# A nanobody against a Desulfovibrio anti-sigma factor antagonist

The surface considered here, on an anti-sigma factor antagonist from Desulfovibrio, was made up of several strands, neighboring loops and a small part of a helix. The binder was a 124-residue nanobody, a single antibody domain whose framework supports the loops CDR1, CDR2 and CDR3. All structures and effects described here were computed, and none was measured.

Target sequence: MGTLTITRQATALIVQLYGELTLQTAPDFRKDIESAVNDNQTEYLVLDLSKVSFIDSSGIGMLVALKTQMTNRSISVFLLNPSEQARTTLQLVQLTSFFHILTGEDAMLTILPE

Starting nanobody: QVQLQESGGGLVQAGGSLRLSCAASGRTDNIIYMGWFRQAPGKEREFVAAVFLIFAKLYYADSVKGRFTISRDNAKNTVFLQMNSLKPEDTAVYYCAGTEEDGDPSDPSSYEYWGKGTQVTVSS

Predicted starting complex, target first:
Amino acid sequence: MGTLTITRQATALIVQLYGELTLQTAPDFRKDIESAVNDNQTEYLVLDLSKVSFIDSSGIGMLVALKTQMTNRSISVFLLNPSEQARTTLQLVQLTSFFHILTGEDAMLTILPE
Amino acid sequence: QVQLQESGGGLVQAGGSLRLSCAASGRTDNIIYMGWFRQAPGKEREFVAAVFLIFAKLYYADSVKGRFTISRDNAKNTVFLQMNSLKPEDTAVYYCAGTEEDGDPSDPSSYEYWGKGTQVTVSS
């Protein structure tokens, strides 16, 4: 079953997702992410997808719904290190520009405290 | 699509203080760095300070450390530069900059959006 790990830095909530993001797993991920956001004073939600092995159209739909919901709450959403499969899937459905994607060591890893 | 507007510049005596403001408007929710640069007559534009908004991490040029403080007002999409202990060599046009892209916050080529600038003049 998919799990997630939550870390907080300033007003950023960093959620690392594990496993697959699909029809069967997306509702639980969304519920857990929403609960974590509601329990904190969050301005930024960073979804670390580096451990997500597969994402399908249902998983992408969950990410769209979540970003829309967070935007209505003035919370900025970022996708961190999605796999090549995930990036290709986003391109196929023409949603790459809808998400703000951060990759590699550029800003996040160089800037993150230990 | 993003517009930056500086304010707060002016004339001040050496040892004095000024506070610059930079208001961001438009589609600002994807901005990840905001910063200040300055350009004195006859010199290259140089880095002053920046903030990585996601983690509130602050960066300063060596020449201003301890004298200048960058801060932000999240509710108003505004970044401030508090300038204390001003010296005549701080005289310059100060520019606000912002970007949605990862990069070196001290490098002006990393920034997509620029304000028109505000003049700071420090008299001796």

Residues are numbered sequentially along each chain, without an antibody numbering scheme. Each step was compared with the parent, the best design up to that point. The starting nanobody had no reliably predicted position on the target, so its contacts could not be assigned.

## The three binding loops

Step 1 made the change F52→M in the binder's CDR2, and the predicted effect was unfavorable. Methionine replaced a rigid aromatic ring with a flexible hydrophobic chain. Neither version was placed reliably on the target, so no contact could explain the decline. The parent was retained.

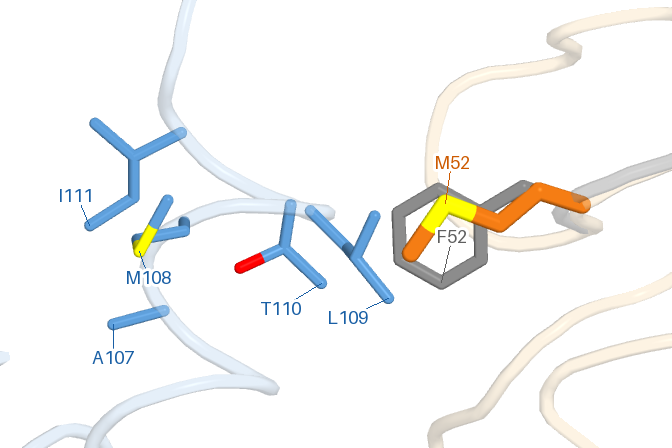
F52→M near target residues A107 to I111, with the old side chain in gray, the new one in orange and the target's residues in blue. Each close-up shows one of several predicted models, with close polar atoms joined by dashes; the discussion ignores those that don't recur across predictions.

In step 2, the binder took on D102→A in CDR3, with essentially no change in predicted binding. Alanine removed a negative charge and left only a methyl group, but the binder's position remained uncertain. The change was not kept.

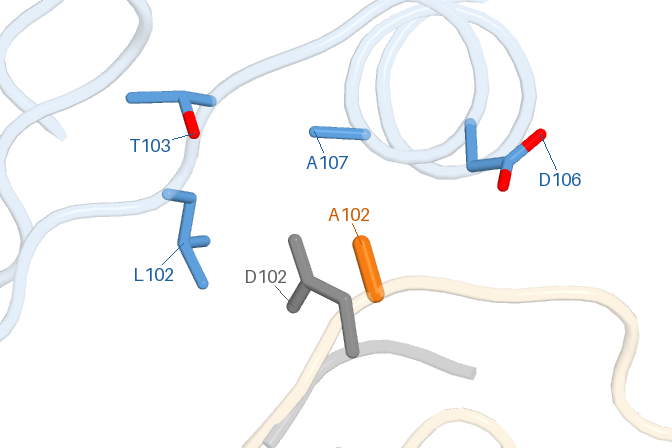
D102→A beside target residues L102, T103, D106 and A107.

When N30→Y + F52→Y + I54→H was introduced into the parent in step 3, predicted binding declined. The set added a ring to CDR1 and made two hydrophobic CDR2 side chains more polar. No dependable complex emerged, and the loss could not be assigned to any one member. All three were dropped.

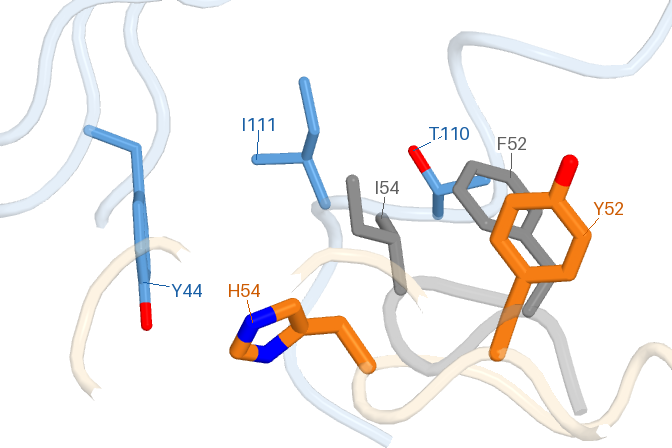
I54→H + F52→Y with target residues Y44, T110 and I111, the old binder laid onto the new pose.

Step 4, I32→F in CDR1, was computed to be unfavorable. Phenylalanine preserved the hydrophobic character of this binder position but added bulk. With the docking unresolved, there was no evidence of what the ring touched, and isoleucine stayed.

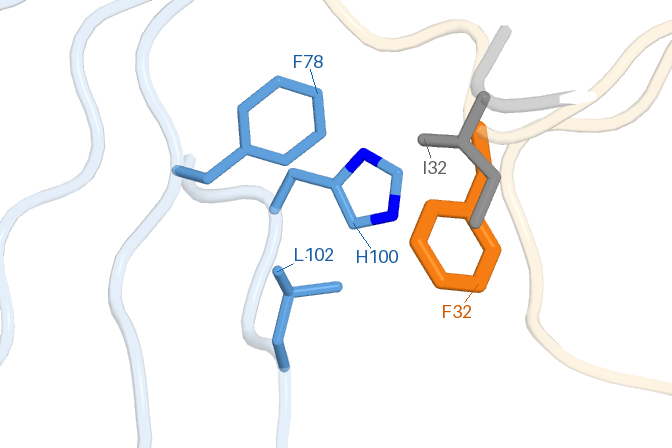
I32→F near target residues F78, H100 and L102.

Giving the binder F52→L in step 5 resulted in a predicted loss of binding. Leucine, like methionine, was hydrophobic but not aromatic. The two results suggested that hydrophobicity alone was insufficient here, although neither came with trustworthy contacts. The parent stood.

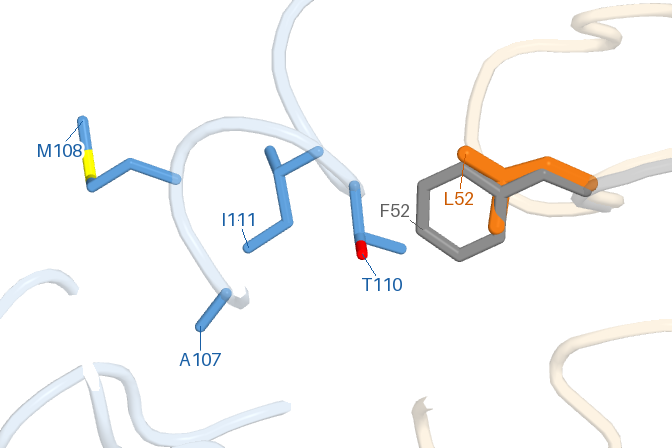
F52→L with target residues A107, M108, T110 and I111.

With D102→F introduced in step 6, modelled binding declined. A large nonpolar ring took the place of the small acid in CDR3, and the complex stayed poorly defined. The change was set aside.

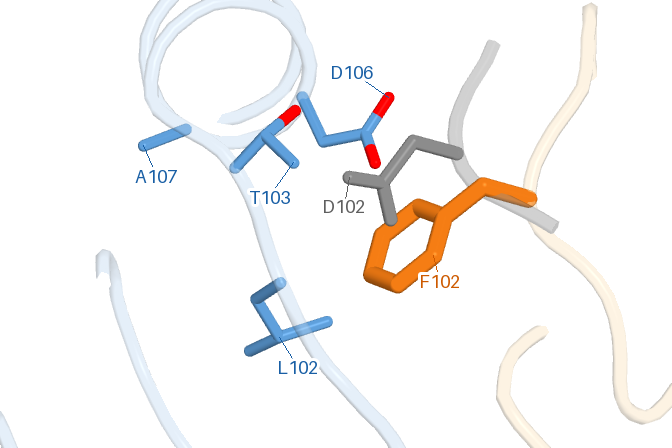
D102→F alongside target residues L102, T103, D106 and A107.

Step 7 tested L53→K in CDR2, and the prediction was unfavorable. Lysine put a positive charge where the binder had a hydrocarbon side chain. Burying a charge is generally costly, but the models were too uncertain to show whether that applied. Leucine was retained.

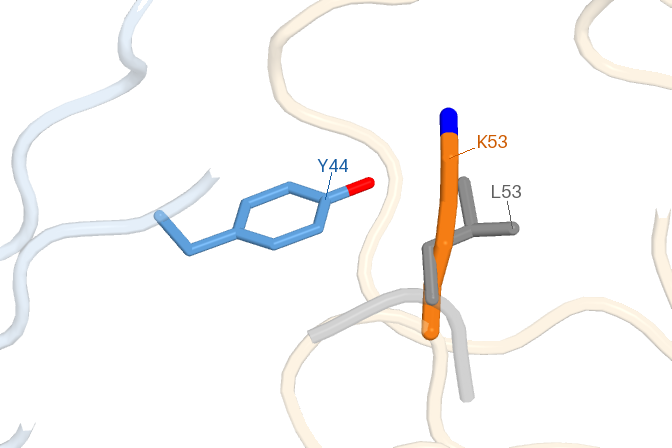
L53→K near the target's Y44.

In step 8, the binder took on D102→G, and the expected result was weaker binding. Glycine removes the side chain and frees the backbone. Since alanine had been neutral, added flexibility was a more plausible cause than lost charge, though no reliable structure supported this inference. Aspartate stayed.

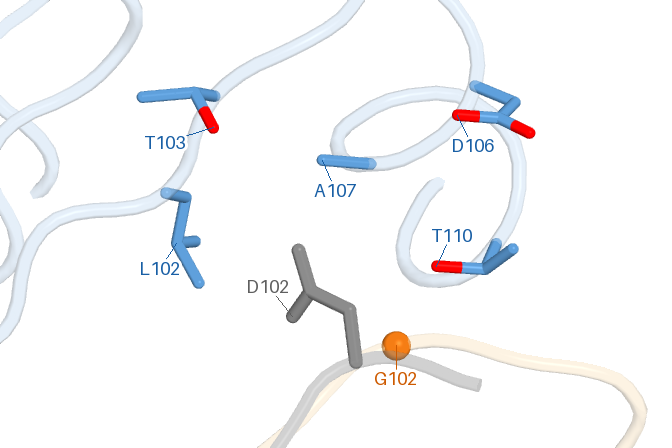
D102→G near target residues L102, T103, D106, A107 and T110.

When F52→Y was introduced alone in step 9, predicted binding fell. Tyrosine kept the ring and added only a hydroxyl group, so aromatic character was apparently not enough either. The binder's placement again gave no firm explanation, and the parent was unchanged.

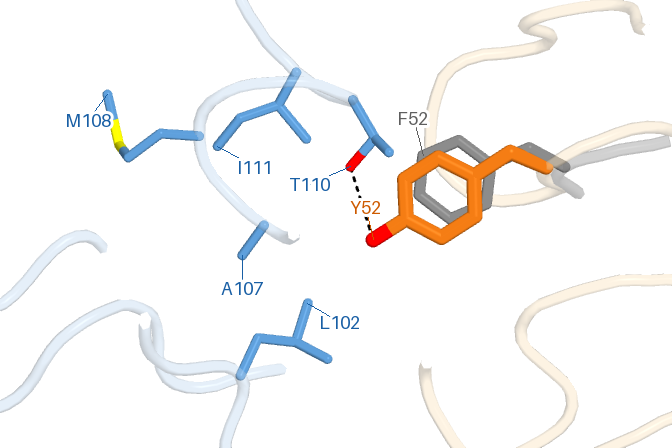
F52→Y with target residues L102, A107, M108, T110 and I111.

Step 10, I32→L, was unfavorable by prediction. Leucine has the same atoms as isoleucine but branches farther from the backbone. Together with the phenylalanine result, this suggested a preference for isoleucine's shape, although the contacts remained unknown. The change was discarded.

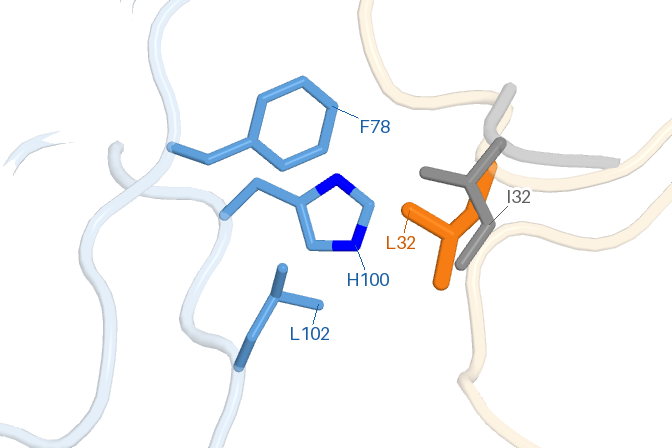
I32→L beside target residues F78, H100 and L102.

## Positions 52 to 55 of CDR2

Giving the binder F55→L in step 11 resulted in an improvement in predicted binding. The complex was now modelled with confidence, and binder L55 rested against Q9 in a target strand. Glutamine has a polar tip, but its methylene groups can support a hydrophobic neighbor. The smaller leucine may have let the loop settle where the ring had not. This design became the parent.

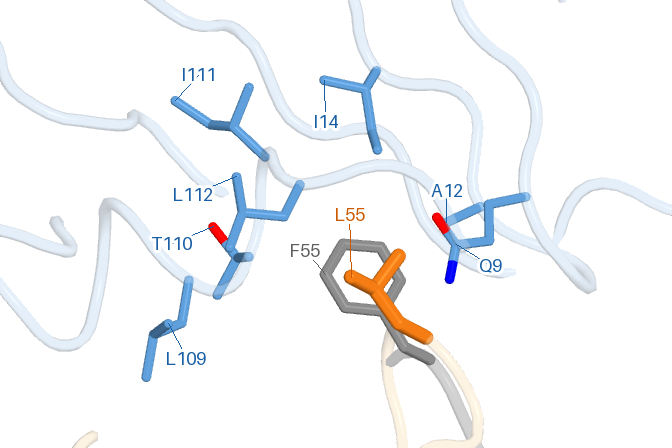
F55→L among target residues Q9, A12, I14 and L109 to L112.

When I54→S was introduced in step 12, predicted binding declined sharply. In the parent, binder I54 lay against the target's Y44 and F78, two aromatic residues on strands. With serine, the binder no longer had a definite position. A small polar side chain probably could not cover this hydrophobic patch, and isoleucine was kept.

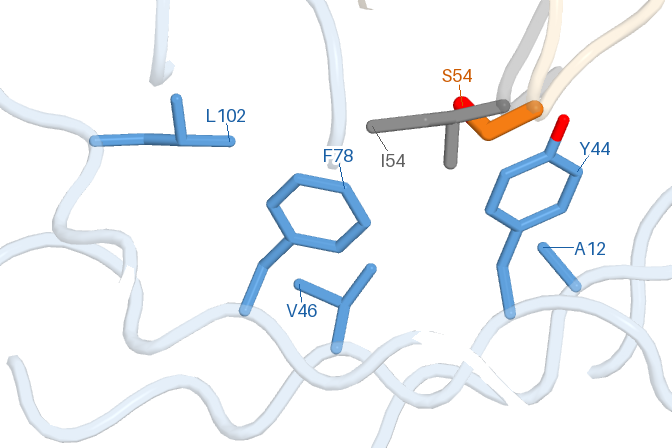
I54→S with target residues A12, Y44, V46, F78 and L102, the variant laid onto the earlier design's pose.

Step 13, L55→V, was computed to be strongly unfavorable. Leucine had leaned on target Q9, whereas the valine variant could not be docked convincingly. Valine is shorter and branches next to the backbone. Since the larger phenylalanine had also fared worse than leucine, the position seemed to need a particular reach and shape. L55 remained.

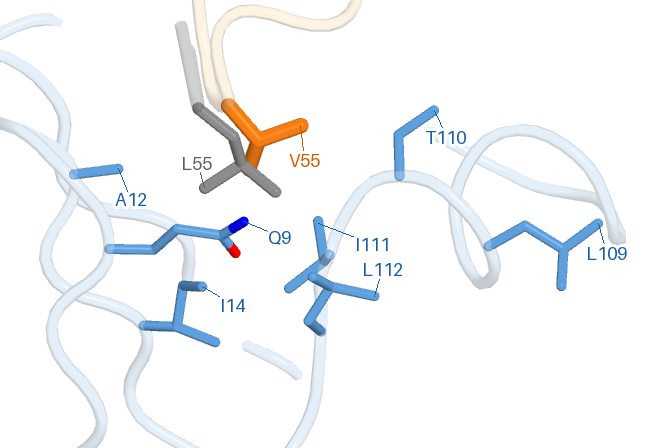
L55→V among target residues Q9, A12, I14 and L109 to L112.

In step 14, the binder took on F52→W, with a large predicted loss of binding. F52 had no consistent target contact in this parent, yet tryptophan left the whole complex uncertain, so the contacts did not explain the result. Methionine, leucine and tyrosine had also been worse, perhaps because phenylalanine helped to shape CDR2. It was retained.

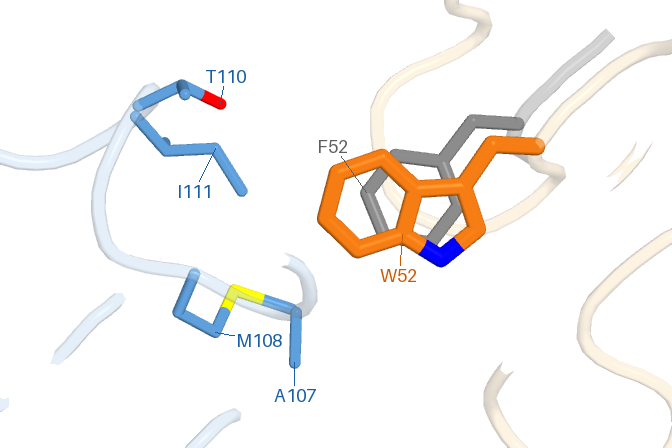
F52→W near target residues A107, M108, T110 and I111.

## CDR3 and the target's C-terminal loop

When D102→E was introduced in step 15, predicted binding improved. The binder's aspartate had sat close to the target's D106, a pairing of like charges. Glutamate instead packed against target L102 and formed hydrogen bonds with the backbone of T103 and G104, as well as with the T103 side chain.

The charge was unchanged, so the extra methylene group probably mattered by carrying the carboxylate to useful partners. Alanine, phenylalanine and glycine, tried on the earlier parent, had all removed the charge without benefit, and none could offer such side-chain hydrogen bonds. E102 was carried forward.

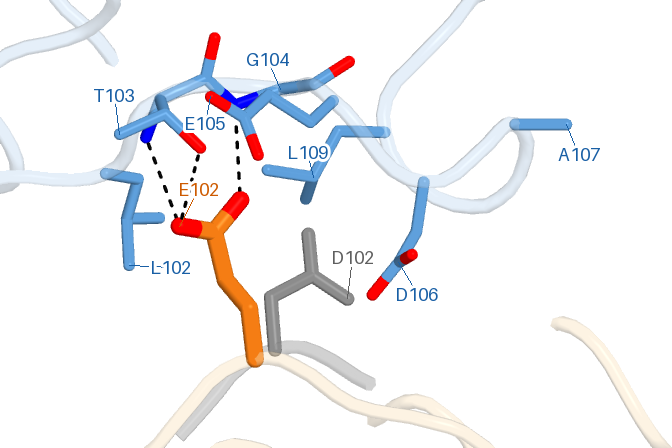
D102→E beside target residues L102 to A107 and L109.

## Contacts of CDR1 and CDR2

Step 16, L53→P in CDR2, was strongly unfavorable in the prediction. Leucine had only grazed the target's Y44, while proline packed against it, so the closer contact did not account for the outcome. Proline restricts the backbone and lacks an amide hydrogen, and it may have strained the loop bearing I54 and L55. Leucine, also preferred earlier to lysine, stayed.

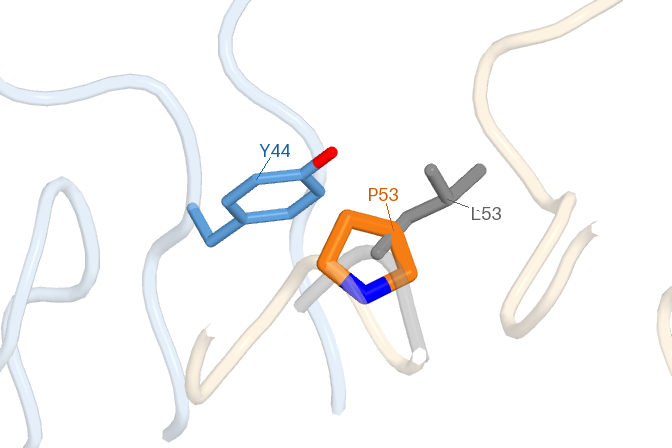
L53→P next to the target's Y44.

Giving the binder D29→L in CDR1 in step 17 resulted in better predicted binding. The aspartate had engaged the target through a hydrogen bond from its backbone to S76. Leucine kept that bond and added packing against target S74, although the backbone of binder L55 lost a hydrogen bond to target Q9. The likely gain came from exchanging a charge with no evident partner for a side chain that covered more surface. This design became the parent.

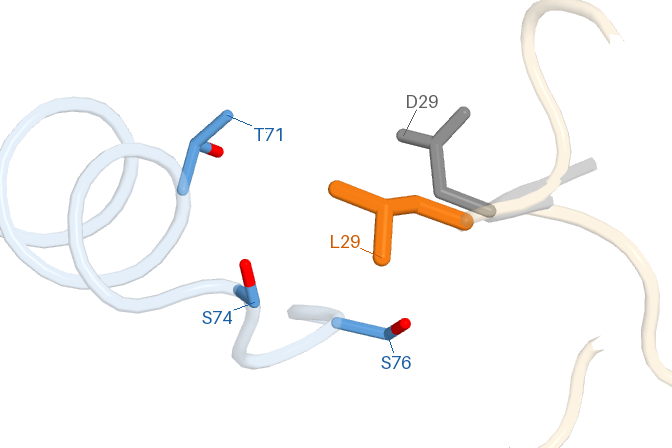
D29→L with target residues T71, S74 and S76.

When N30→D + Y33→F + K57→R was introduced in step 18, predicted binding improved. In CDR1, binder N30 had packed against target H100, and aspartate kept that contact while adding a hydrogen bond. Binder Y33 had scarcely reached target D106, whereas phenylalanine lay against M108, a suitable partner for a nonpolar ring.

In CDR2, K57 had only brushed target T110. Arginine, whose guanidinium group can donate several hydrogen bonds at once, bonded to the backbone of target A107, M108 and T110. Elsewhere, binder I54 gained contact with target L109, and the backbone of binder G103 lost a hydrogen bond to target D106. The three changes were kept together, and none could be credited individually.

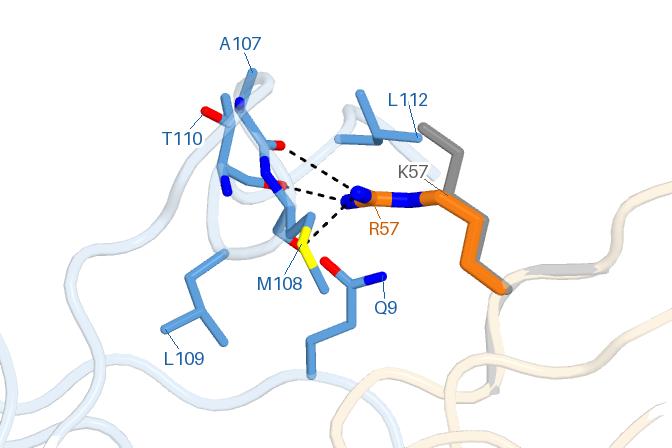
K57→R with target residues Q9, A107 to T110 and L112.

## The interface as a whole

The best design came from step 18 and carried D29→L + N30→D + Y33→F + F55→L + K57→R + D102→E. It had a confidently modelled interface and was predicted to bind far better than the starting nanobody.

Final nanobody: QVQLQESGGGLVQAGGSLRLSCAASGRTLDIIFMGWFRQAPGKEREFVAAVFLILARLYYADSVKGRFTISRDNAKNTVFLQMNSLKPEDTAVYYCAGTEEEGDPSDPSSYEYWGKGTQVTVSS

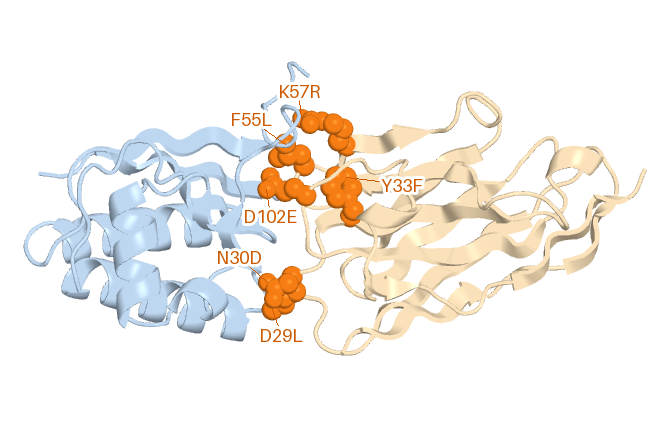
The whole final complex, with the target in pale blue, the binder in pale orange and the side chains that differ from the start as orange spheres.

The predictions favored hydrophobic side chains of closely specified shape over the target's strands and the nonpolar part of its C-terminal loop. Binder I54 covered target Y44, F78 and L109, with L53 also against Y44 and I32 against F78. L55 touched Q9 and L109 and again had its backbone hydrogen bond to Q9. Binder F33 and F52 both met M108, and F52 also reached L109. Along the edge, L29 packed against target T71 and S74, with its backbone bonded to S76.

Around this core, the models favored polar groups able to reach the target's backbone. Glutamate at binder position 102 bonded to the backbone of T103, G104 and E105, and arginine at 57 to that of A107, M108 and T110, though the arginine was tested only in combination. The binder's D30 and the backbone of its E100 engaged target H100. Framework R72, never varied, formed a salt bridge with target E43 and both packed against and hydrogen-bonded to Y44.

The predictions disfavored serine at binder position 54, lysine or proline at 53, valine or phenylalanine at 55, and every replacement tried for I32 and F52. At 102, they argued against glycine, a bulky ring, or a short acid left near the target's D106. Overall, they favored a snug hydrophobic center, bordered by charged side chains that reached hydrogen-bonding partners.